The target was ribosomal RNA large subunit methyltransferase H from a Thermoleophilia bacterium.

Target sequence: MQVQLARLDLIVVGAPGATYAAACADYERRLSRYVRSEVHEVKGEPLQRGDAAVLAAEGERITKVLDRLVPPGRGMGATAATIAICDPRGEQLTSEQLTERLLSASHLVLIIGGACGIAPDVDARARTSISFGRITMPHQLARVVATEQLYRAFRIARNEPYHH

Starting nanobody, numbered sequentially along the chain: QVQLVESGGGLVQAEGSLRLSCLVSGDTFDIYYVGWYRQAPGKQREFVARIDGNGNLLYADSVRGRFTISKDNSKKTLYLQMGSLQPEDTAVYYCRLRNSRFYWGQGTQVTVSS

Predicted complex (target, then binder):
Amino acid sequence: MQVQLARLDLIVVGAPGATYAAACADYERRLSRYVRSEVHEVKGEPLQRGDAAVLAAEGERITKVLDRLVPPGRGMGATAATIAICDPRGEQLTSEQLTERLLSASHLVLIIGGACGIAPDVDARARTSISFGRITMPHQLARVVATEQLYRAFRIARNEPYHH
Amino acid sequence: QVQLVESGGGLVQAEGSLRLSCLVSGDTFDIYYVGWYRQAPGKQREFVARIDGNGNLLYADSVRGRFTISKDNSKKTLYLQMGSLQPEDTAVYYCRLRNSRFYWGQGTQVTVSS
Repeated sequence: MQVQLARLDLIVVGAPGATYAAACADYERRLSRYVRSEVHEVKGEPLQRGDAAVLAAEGERITKVLDRLVPPGRGMGATAATIAICDPRGEQLTSEQLTERLLSASHLVLIIGGACGIAPDVDARARTSISFGRITMPHQLARVVATEQLYRAFRIARNEPYHH
Repeated sequence: QVQLVESGGGLVQAEGSLRLSCLVSGDTFDIYYVGWYRQAPGKQREFVARIDGNGNLLYADSVRGRFTISKDNSKKTLYLQMGSLQPEDTAVYYCRLRNSRFYWGQGTQVTVSS
């Protein structure tokens, strides 16, 4: 498979705590050897504010980053960014299918929401939605899984030992 | 294949009401995440209302108390009851259905005259 991906941007809510920090750092570093990549951490909201308020505030922060990376009204054509979201209700794919889906775009923006999910206005900008299963997991663990799967995708695409 | 067809748009006087419908046709996929969005001329598309997979409702602040989203699974139809309409509600209204794939309708025009 010919890799087309030249730029990877991850938009995530919050920072990893002690539990996930080392794993996030490791896979994100491995990814940087294959692709120009950046992680954009936006501030999360306390869940006590209620789902609607949390979604609205986190959604505004994600939108500011997204508008900078993929300005509205642009992206019609072959060089358009692919905006993807991680969501338990998204498409469940094999590692080989993820490789084809995610590495075929020139620019990928992957969004991992907070505990309340992803605001509707952010969701509406996505072209694809991927799932790591119907189970629920902490969003910083989902960040580890997503970055590991992207790293695995590069190993698959380059026919390098890692995937069996 | 899944198709979404909106209807019920039109011209209405301020403070009036309209009911939009979105008929889902094609295969028999369940509707998991359904919503309405709108786009006024020269503006970005914006969220109006949605029903999530657990049946929870969410409304944009600008329409809360005036609009009601509902669905009828037996008829595979989404509804948006719009009341107390204002000129600022003038837009093309789109229904959206999302499961593992993304589906948009072609839109229906709503025009609110003062």

Every structure and every effect on binding described here came from computation, and none was measured.

## Mutant 1: N54E

Predicted binding after N54E was about the same. The binder's Asn54, in CDR2, had no lasting contact with the target, and glutamate only grazed the target's Arg89. Opposite charges attract, but this pair probably met too loosely to matter. The starting design remained the baseline.

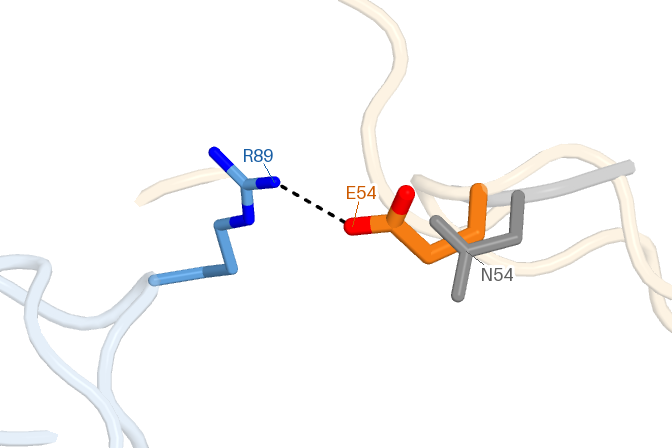
Close-up of N54E near target Arg89, with the old side chain in gray, the new one in orange and target residues in blue. Throughout, dashed lines are the polar contacts of just the one model drawn; the text counts only contacts that most of the models share.

## Mutant 2: L58Q, R96Y, R98K

Against the baseline, the L58Q/R96Y/R98K mutant lost heavily on predicted affinity and could not be placed reliably on the target. In the baseline, CDR2's Leu58 lay against target Ala52 and Pro120. In CDR3, Arg96 formed a salt bridge with target Asp123, while Arg98 paired with both Asp87 and Asp123. Tyrosine cannot replace a positive charge, and glutamine is more polar than leucine, but the combination left the cause open. It was discarded.

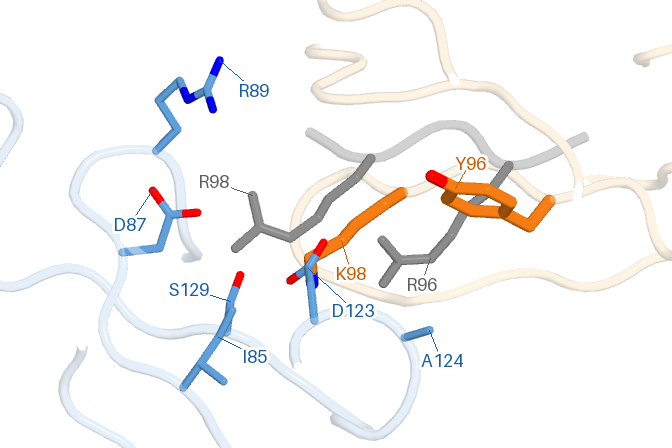
R96Y and R98K, with target residues including Asp87, Asp123 and Ser129.

## Mutant 3: G53S

In silico, the G53S mutant's affinity improved over the baseline. Glycine and serine at this CDR2 position both merely brushed target Arg89, and the binder's Arg98 lost its packing against target Asp123. The contacts did not explain the gain, though serine may have steadied the loop. G53S entered the baseline.

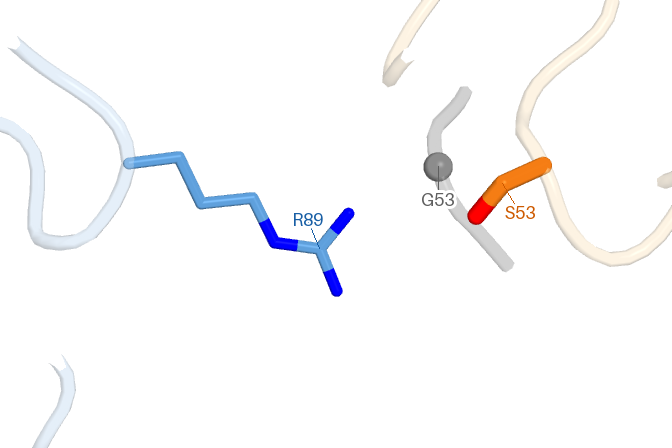
G53S beside target Arg89.

## Mutant 4: F102Y

The F102Y mutant looked like a step backward in predicted binding. Phe102, in CDR3, rested on the target stretch from Ala126 to Ser129. Tyrosine kept those contacts and added a hydrogen bond to target Asp123. A hydroxyl must shed water to enter an interface, and the new bond may not have repaid that cost. Phenylalanine stayed.

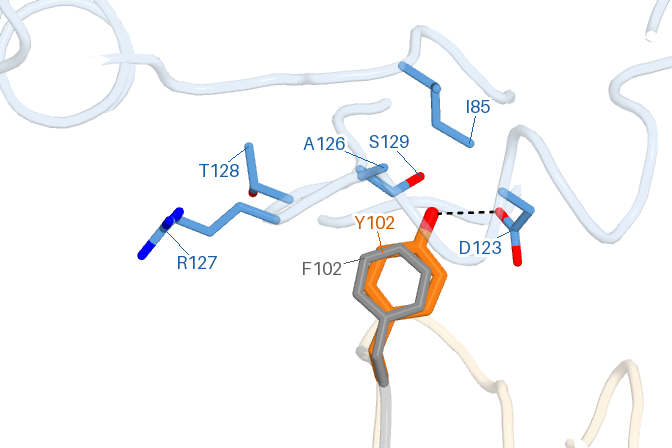
F102Y, with target Asp123 and Ala126 through Ser129.

## Mutant 5: L58E

Binding after L58E was predicted to be much weaker, and no dependable binding geometry emerged. The binder's Leu58 had covered target Ala52 and Pro120, whose nonpolar side chains offer nothing to offset a charge. Glutamate was probably a poor match for that patch, and leucine was retained.

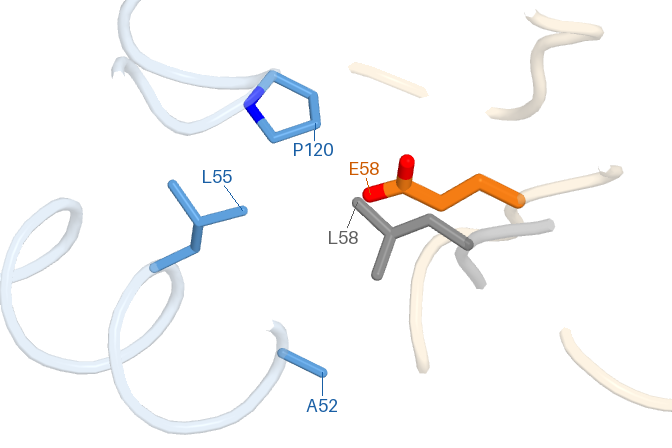
L58E, with target Ala52, Leu55 and Pro120.

## Mutant 6: Y32N, R50Y, S100F

Against the baseline, the Y32N/R50Y/S100F mutant fell far behind on predicted affinity, with no credible model of the complex. Previously, CDR1's Tyr32 leaned on target Arg89, CDR2's Arg50 skimmed target Leu55 and Pro120, and CDR3's Ser100 sat against target Gly90 and Glu91. The lost charge or the added bulk at position 100 might have mattered, but no mutation could be singled out. None was kept.

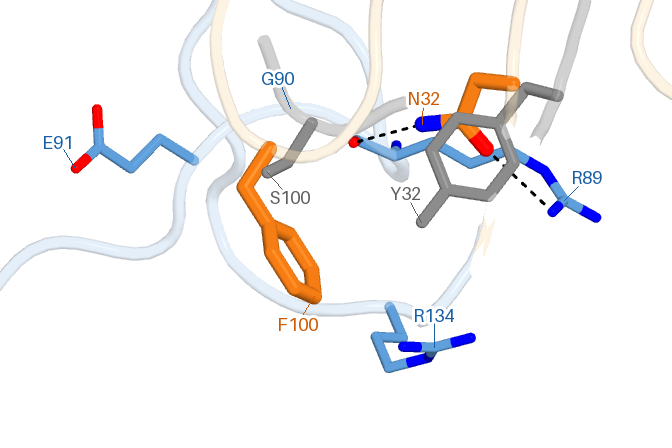
Y32N and S100F, with target Arg89, Gly90, Glu91 and Arg134.

## Mutant 7: Y32Q

In silico, the Y32Q mutant's affinity was on par with the baseline. Glutamine lay against target Arg89 as tyrosine had, and the binder's Arg98 regained its packing with target Asp123. This CDR1 position apparently did not need an aromatic ring. The baseline was unchanged.

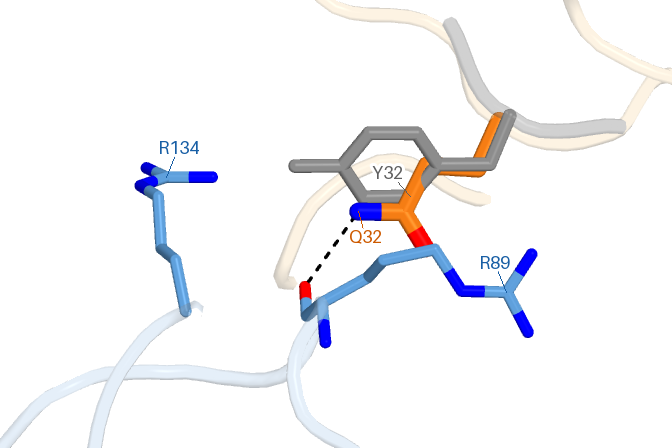
Y32Q, with target Arg89 and Arg134.

## Mutant 8: R50E

The R50E mutant looked like a major setback for predicted binding, and its placement on the target was uncertain. The binder's Arg50 had only glancing contacts with target Leu55 and Pro120, too little to explain the loss. Charge offered a possible reason, since the reversal put an acid near Asp121 and Asp123 of the target. Arginine stayed.

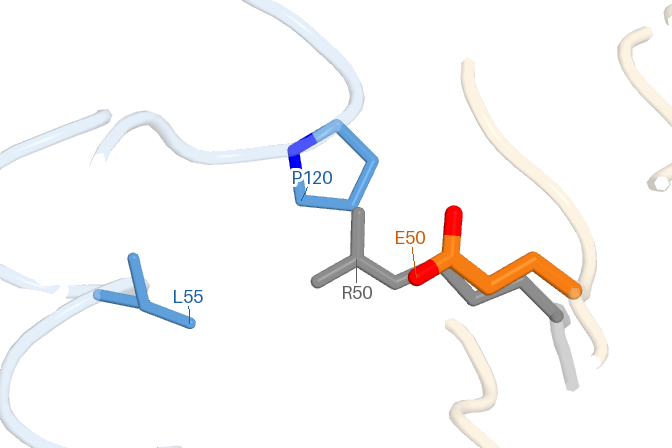
R50E, with target Leu55 and Pro120.

## Mutant 9: Y32W, S53D, F102G

Predicted binding after Y32W, S53D and F102G was weaker. The binder's Trp32 spread from target Arg89 onto Asp87 and Gly90, and Asp53 formed a salt bridge with Arg89. Binder Tyr33 and Ser100 also gained hydrogen bonds, to target Asp123 and Ser129 respectively.

However, Gly102 gave up the ring's contacts along target Ala126 to Ser129. The binder's Arg98 lost its bridge to target Asp87, and its Arg101 left target Glu91. These losses plausibly outweighed the gains, and the set was dropped.

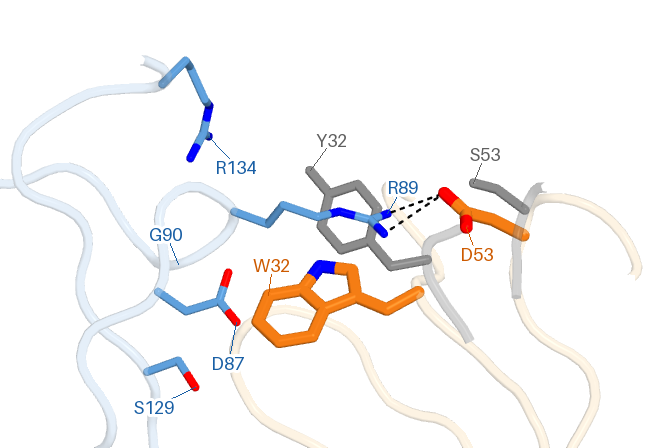
Y32W and S53D, with target residues including Asp87, Arg89 and Gly90.

## Mutant 10: F29S, Y32D, S100P

Against the baseline, the F29S/Y32D/S100P mutant won by a wide margin on predicted affinity. In CDR1, position 29 had no persistent target contact before or after, while Asp32 kept the contact with target Arg89 and added a salt bridge. Pro100 sat against target Gly90 and Glu91 as serine had, and may have stiffened CDR3.

Elsewhere, binder Tyr33 gained a hydrogen bond to target Asp123, and framework Gln44 gained bonds to target Asp67 and the Val70 backbone. Framework Tyr37 lost its bond to the target's Pro120 backbone, and Trp104 lost contact with target Ala124. The new charge pair was an appealing explanation, but credit belonged to the set. All three mutations joined the baseline.

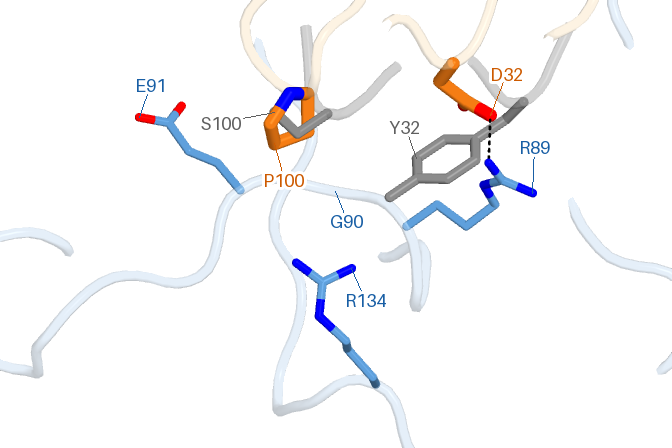
Y32D and S100P, with target Arg89, Gly90, Glu91 and Arg134.

## Mutant 11: D32E

In silico, the D32E mutant's affinity declined relative to the baseline. Both acids touched target Arg89 and formed a salt bridge with it, so the contacts did not distinguish them. Glutamate's extra methylene may have worsened the fit or added flexibility that binding had to restrain. Asp32 was retained.

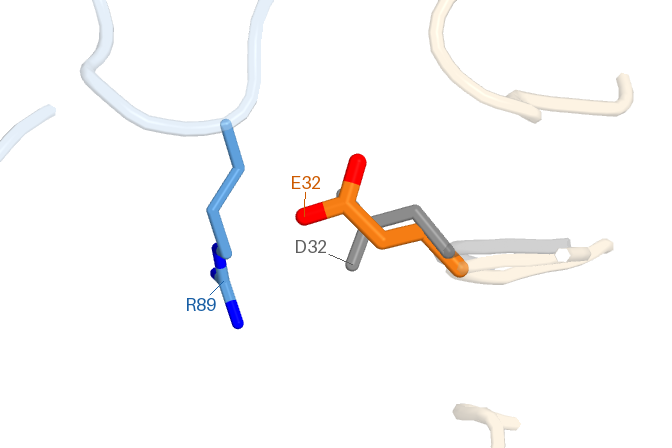
D32E beside target Arg89.

## Mutant 12: P100K, R101E, F102S

The P100K/R101E/F102S mutant looked like a step backward in modelled affinity. In CDR3, Lys100 touched target Glu91 but no longer Gly90. The binder's Arg101 had formed a salt bridge with Glu91, despite lying near the target's own Arg101, whereas Glu101 held no stable contact. Ser102 abandoned the target's Ala126 to Ser129 stretch.

The nanobody shifted, bringing its Tyr37 and Arg50 against target Pro120 but breaking the bonds from its Asp32 to target Arg89 and its Tyr33 to target Asp123. The mutations together seemed to loosen CDR3's grip and were not kept.

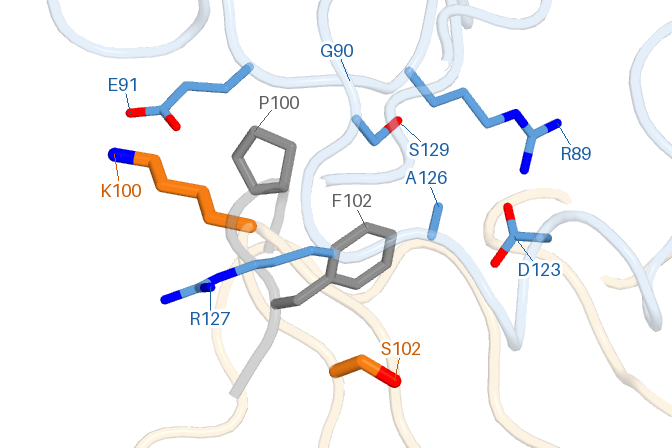
P100K and F102S, with target residues including Gly90, Glu91, Ala126 and Ser129.

## Mutant 13: R98L

Binding after R98L was computed to be far weaker, with no trustworthy arrangement of the two proteins. The binder's Arg98 had formed a salt bridge with target Asp87 and a hydrogen bond with Ser129, while lying against the like-charged Arg89. Leucine could supply neither polar interaction, which likely mattered more than any relief from repulsion. Arg98 stayed.

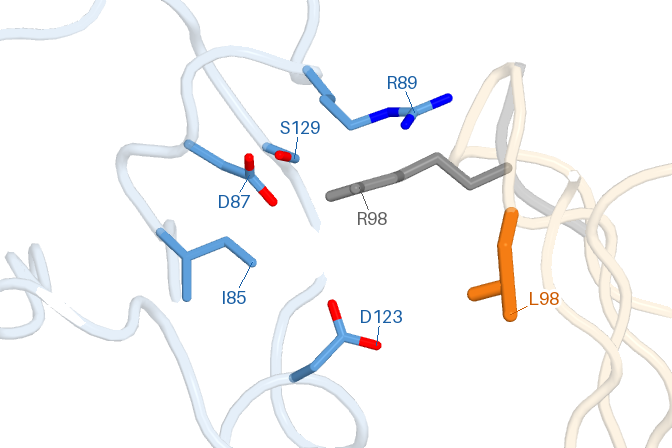
R98L laid onto the earlier design's pose, with target residues including Asp87, Arg89 and Ser129.

## Mutant 14: Y33M, R50F, P100G

Against the baseline, the Y33M/R50F/P100G mutant lost badly on predicted affinity, and its docking was unresolved. In this baseline, target Asp123 received a hydrogen bond from binder Tyr33 and a salt bridge from binder Arg50. Methionine and phenylalanine could preserve neither, and glycine removed the proline ring beside target Gly90 and Glu91. Any of these might have contributed, and the set was discarded.

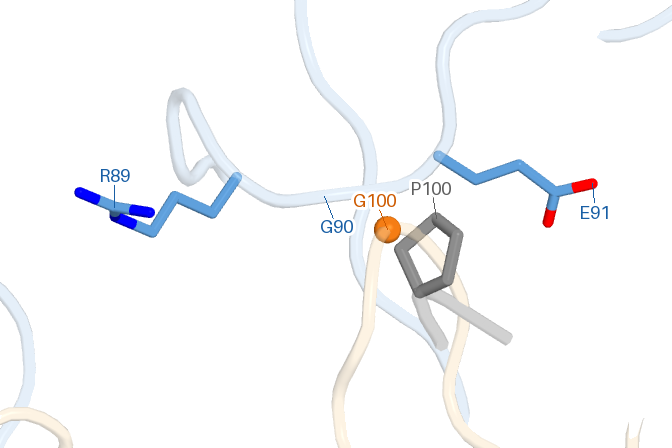
P100G, with target Arg89, Gly90 and Glu91.

## Mutant 15: Y33T, L58Y, R98L

In silico, the Y33T/L58Y/R98L mutant's affinity dropped far below the baseline, and no convincing complex was found. On the binder, Thr33 was probably too short to reach target Asp123, Tyr58 brought more bulk to the Pro120 site, and Leu98 could not pair with Asp87. R98L alone had already caused a large predicted loss, so little could be learned about the other two. The baseline stood.

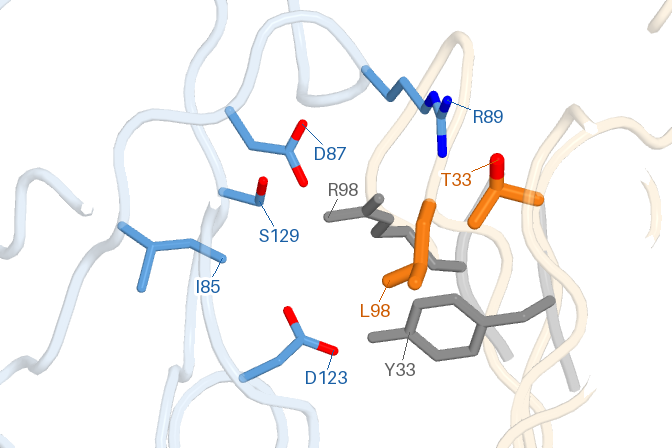
Y33T and R98L, with target residues including Asp87, Asp123 and Ser129.

## Mutant 16: N99S

The N99S mutant looked like an improvement in predicted binding. Neither asparagine nor serine at this CDR3 position made a sustained target contact, so the contacts gave no explanation. Serine might have favored a loop shape that presented the neighboring Arg98 and Pro100 well. N99S was carried forward.

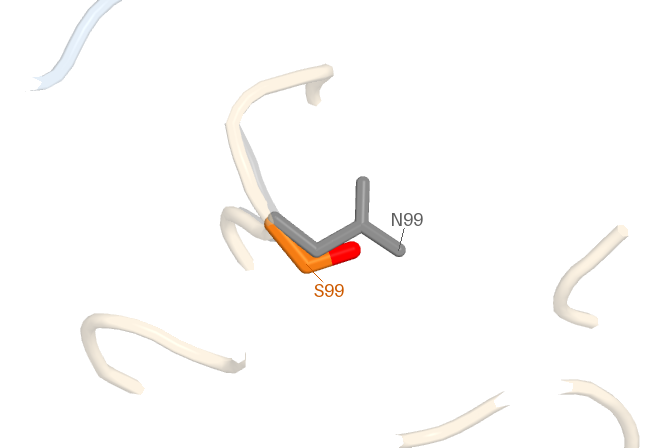
N99S, with no target residue close enough to be drawn.

## Mutant 17: R98K

Predicted binding after R98K was essentially unchanged. Lysine kept the salt bridge to target Asp87 but lost the Ser129 hydrogen bond and the Arg89 contact. Framework Gln39 and Arg45 picked up contacts with target Gly73 and Met76 respectively, while binder Asp32 came close to the like-charged target Asp87.

Set beside R98L, this suggested that positive charge was the main requirement. It also made R98K a less likely culprit in mutant 2, although that baseline differed. Arginine was retained.

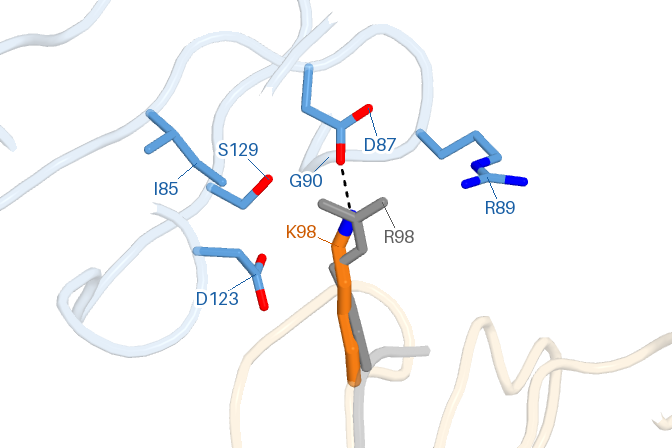
R98K, with target residues including Asp87, Arg89 and Ser129.

## Mutant 18: R98P

Against the baseline, the R98P mutant lost heavily on predicted affinity and had no well-defined position on the target. Like leucine, proline could not reproduce the side-chain bonds to target Asp87 and Ser129, and it might also have distorted CDR3. The mutation was not kept.

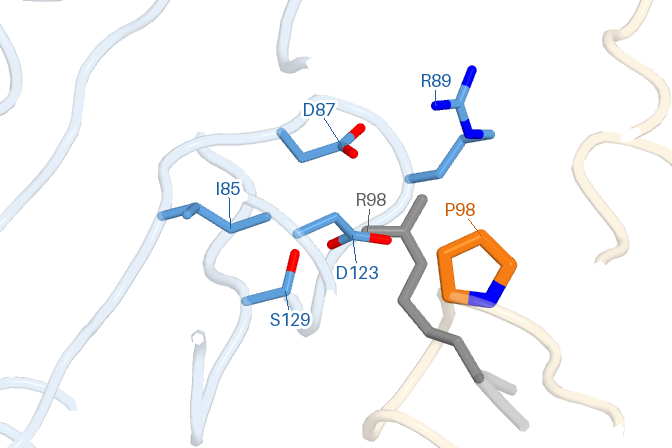
R98P, with target residues including Asp87, Arg89 and Ser129.

## What the predictions favored

The best design overall was mutant 16, carrying F29S, Y32D, G53S, N99S and S100P. Its predicted binding was far better than that of the starting nanobody, and its interface was modelled with confidence.

Final sequence: QVQLVESGGGLVQAEGSLRLSCLVSGDTSDIDYVGWYRQAPGKQREFVARIDSNGNLLYADSVRGRFTISKDNSKKTLYLQMGSLQPEDTAVYYCRLRSPRFYWGQGTQVTVSS

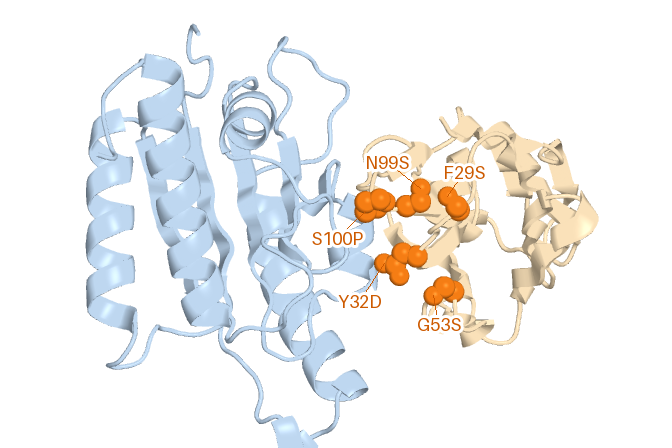
The whole final complex, with the target in pale blue, the binder in pale orange and side chains that differ from the start as orange spheres.

The predictions favored complementary charges around the target's Asp87, Arg89 and Asp123. Binder position 98 needed a positive side chain for Asp87, either arginine or lysine. At position 32, facing Arg89, aspartate did better than glutamate. Binder Arg96 and Tyr33 engaged Asp123, although neither was changed alone.

Nonpolar contacts accompanied these pairs. The favored design placed Phe102 along target Ala126 to Ser129, Leu58 and Phe47 against target Pro120, and Pro100 beside target Gly90 and Glu91. Framework Gln44 added hydrogen bonds to target Asp67, Val70 and Arg125. Serines at binder positions 53 and 99 helped despite little or no direct contact.

The predictions argued against glutamate at binder positions 50 and 58, and against uncharged replacements such as leucine or proline at 98. At 102 they favored keeping phenylalanine: tyrosine did worse even with an extra hydrogen bond, and both combinations that removed the ring lost ground.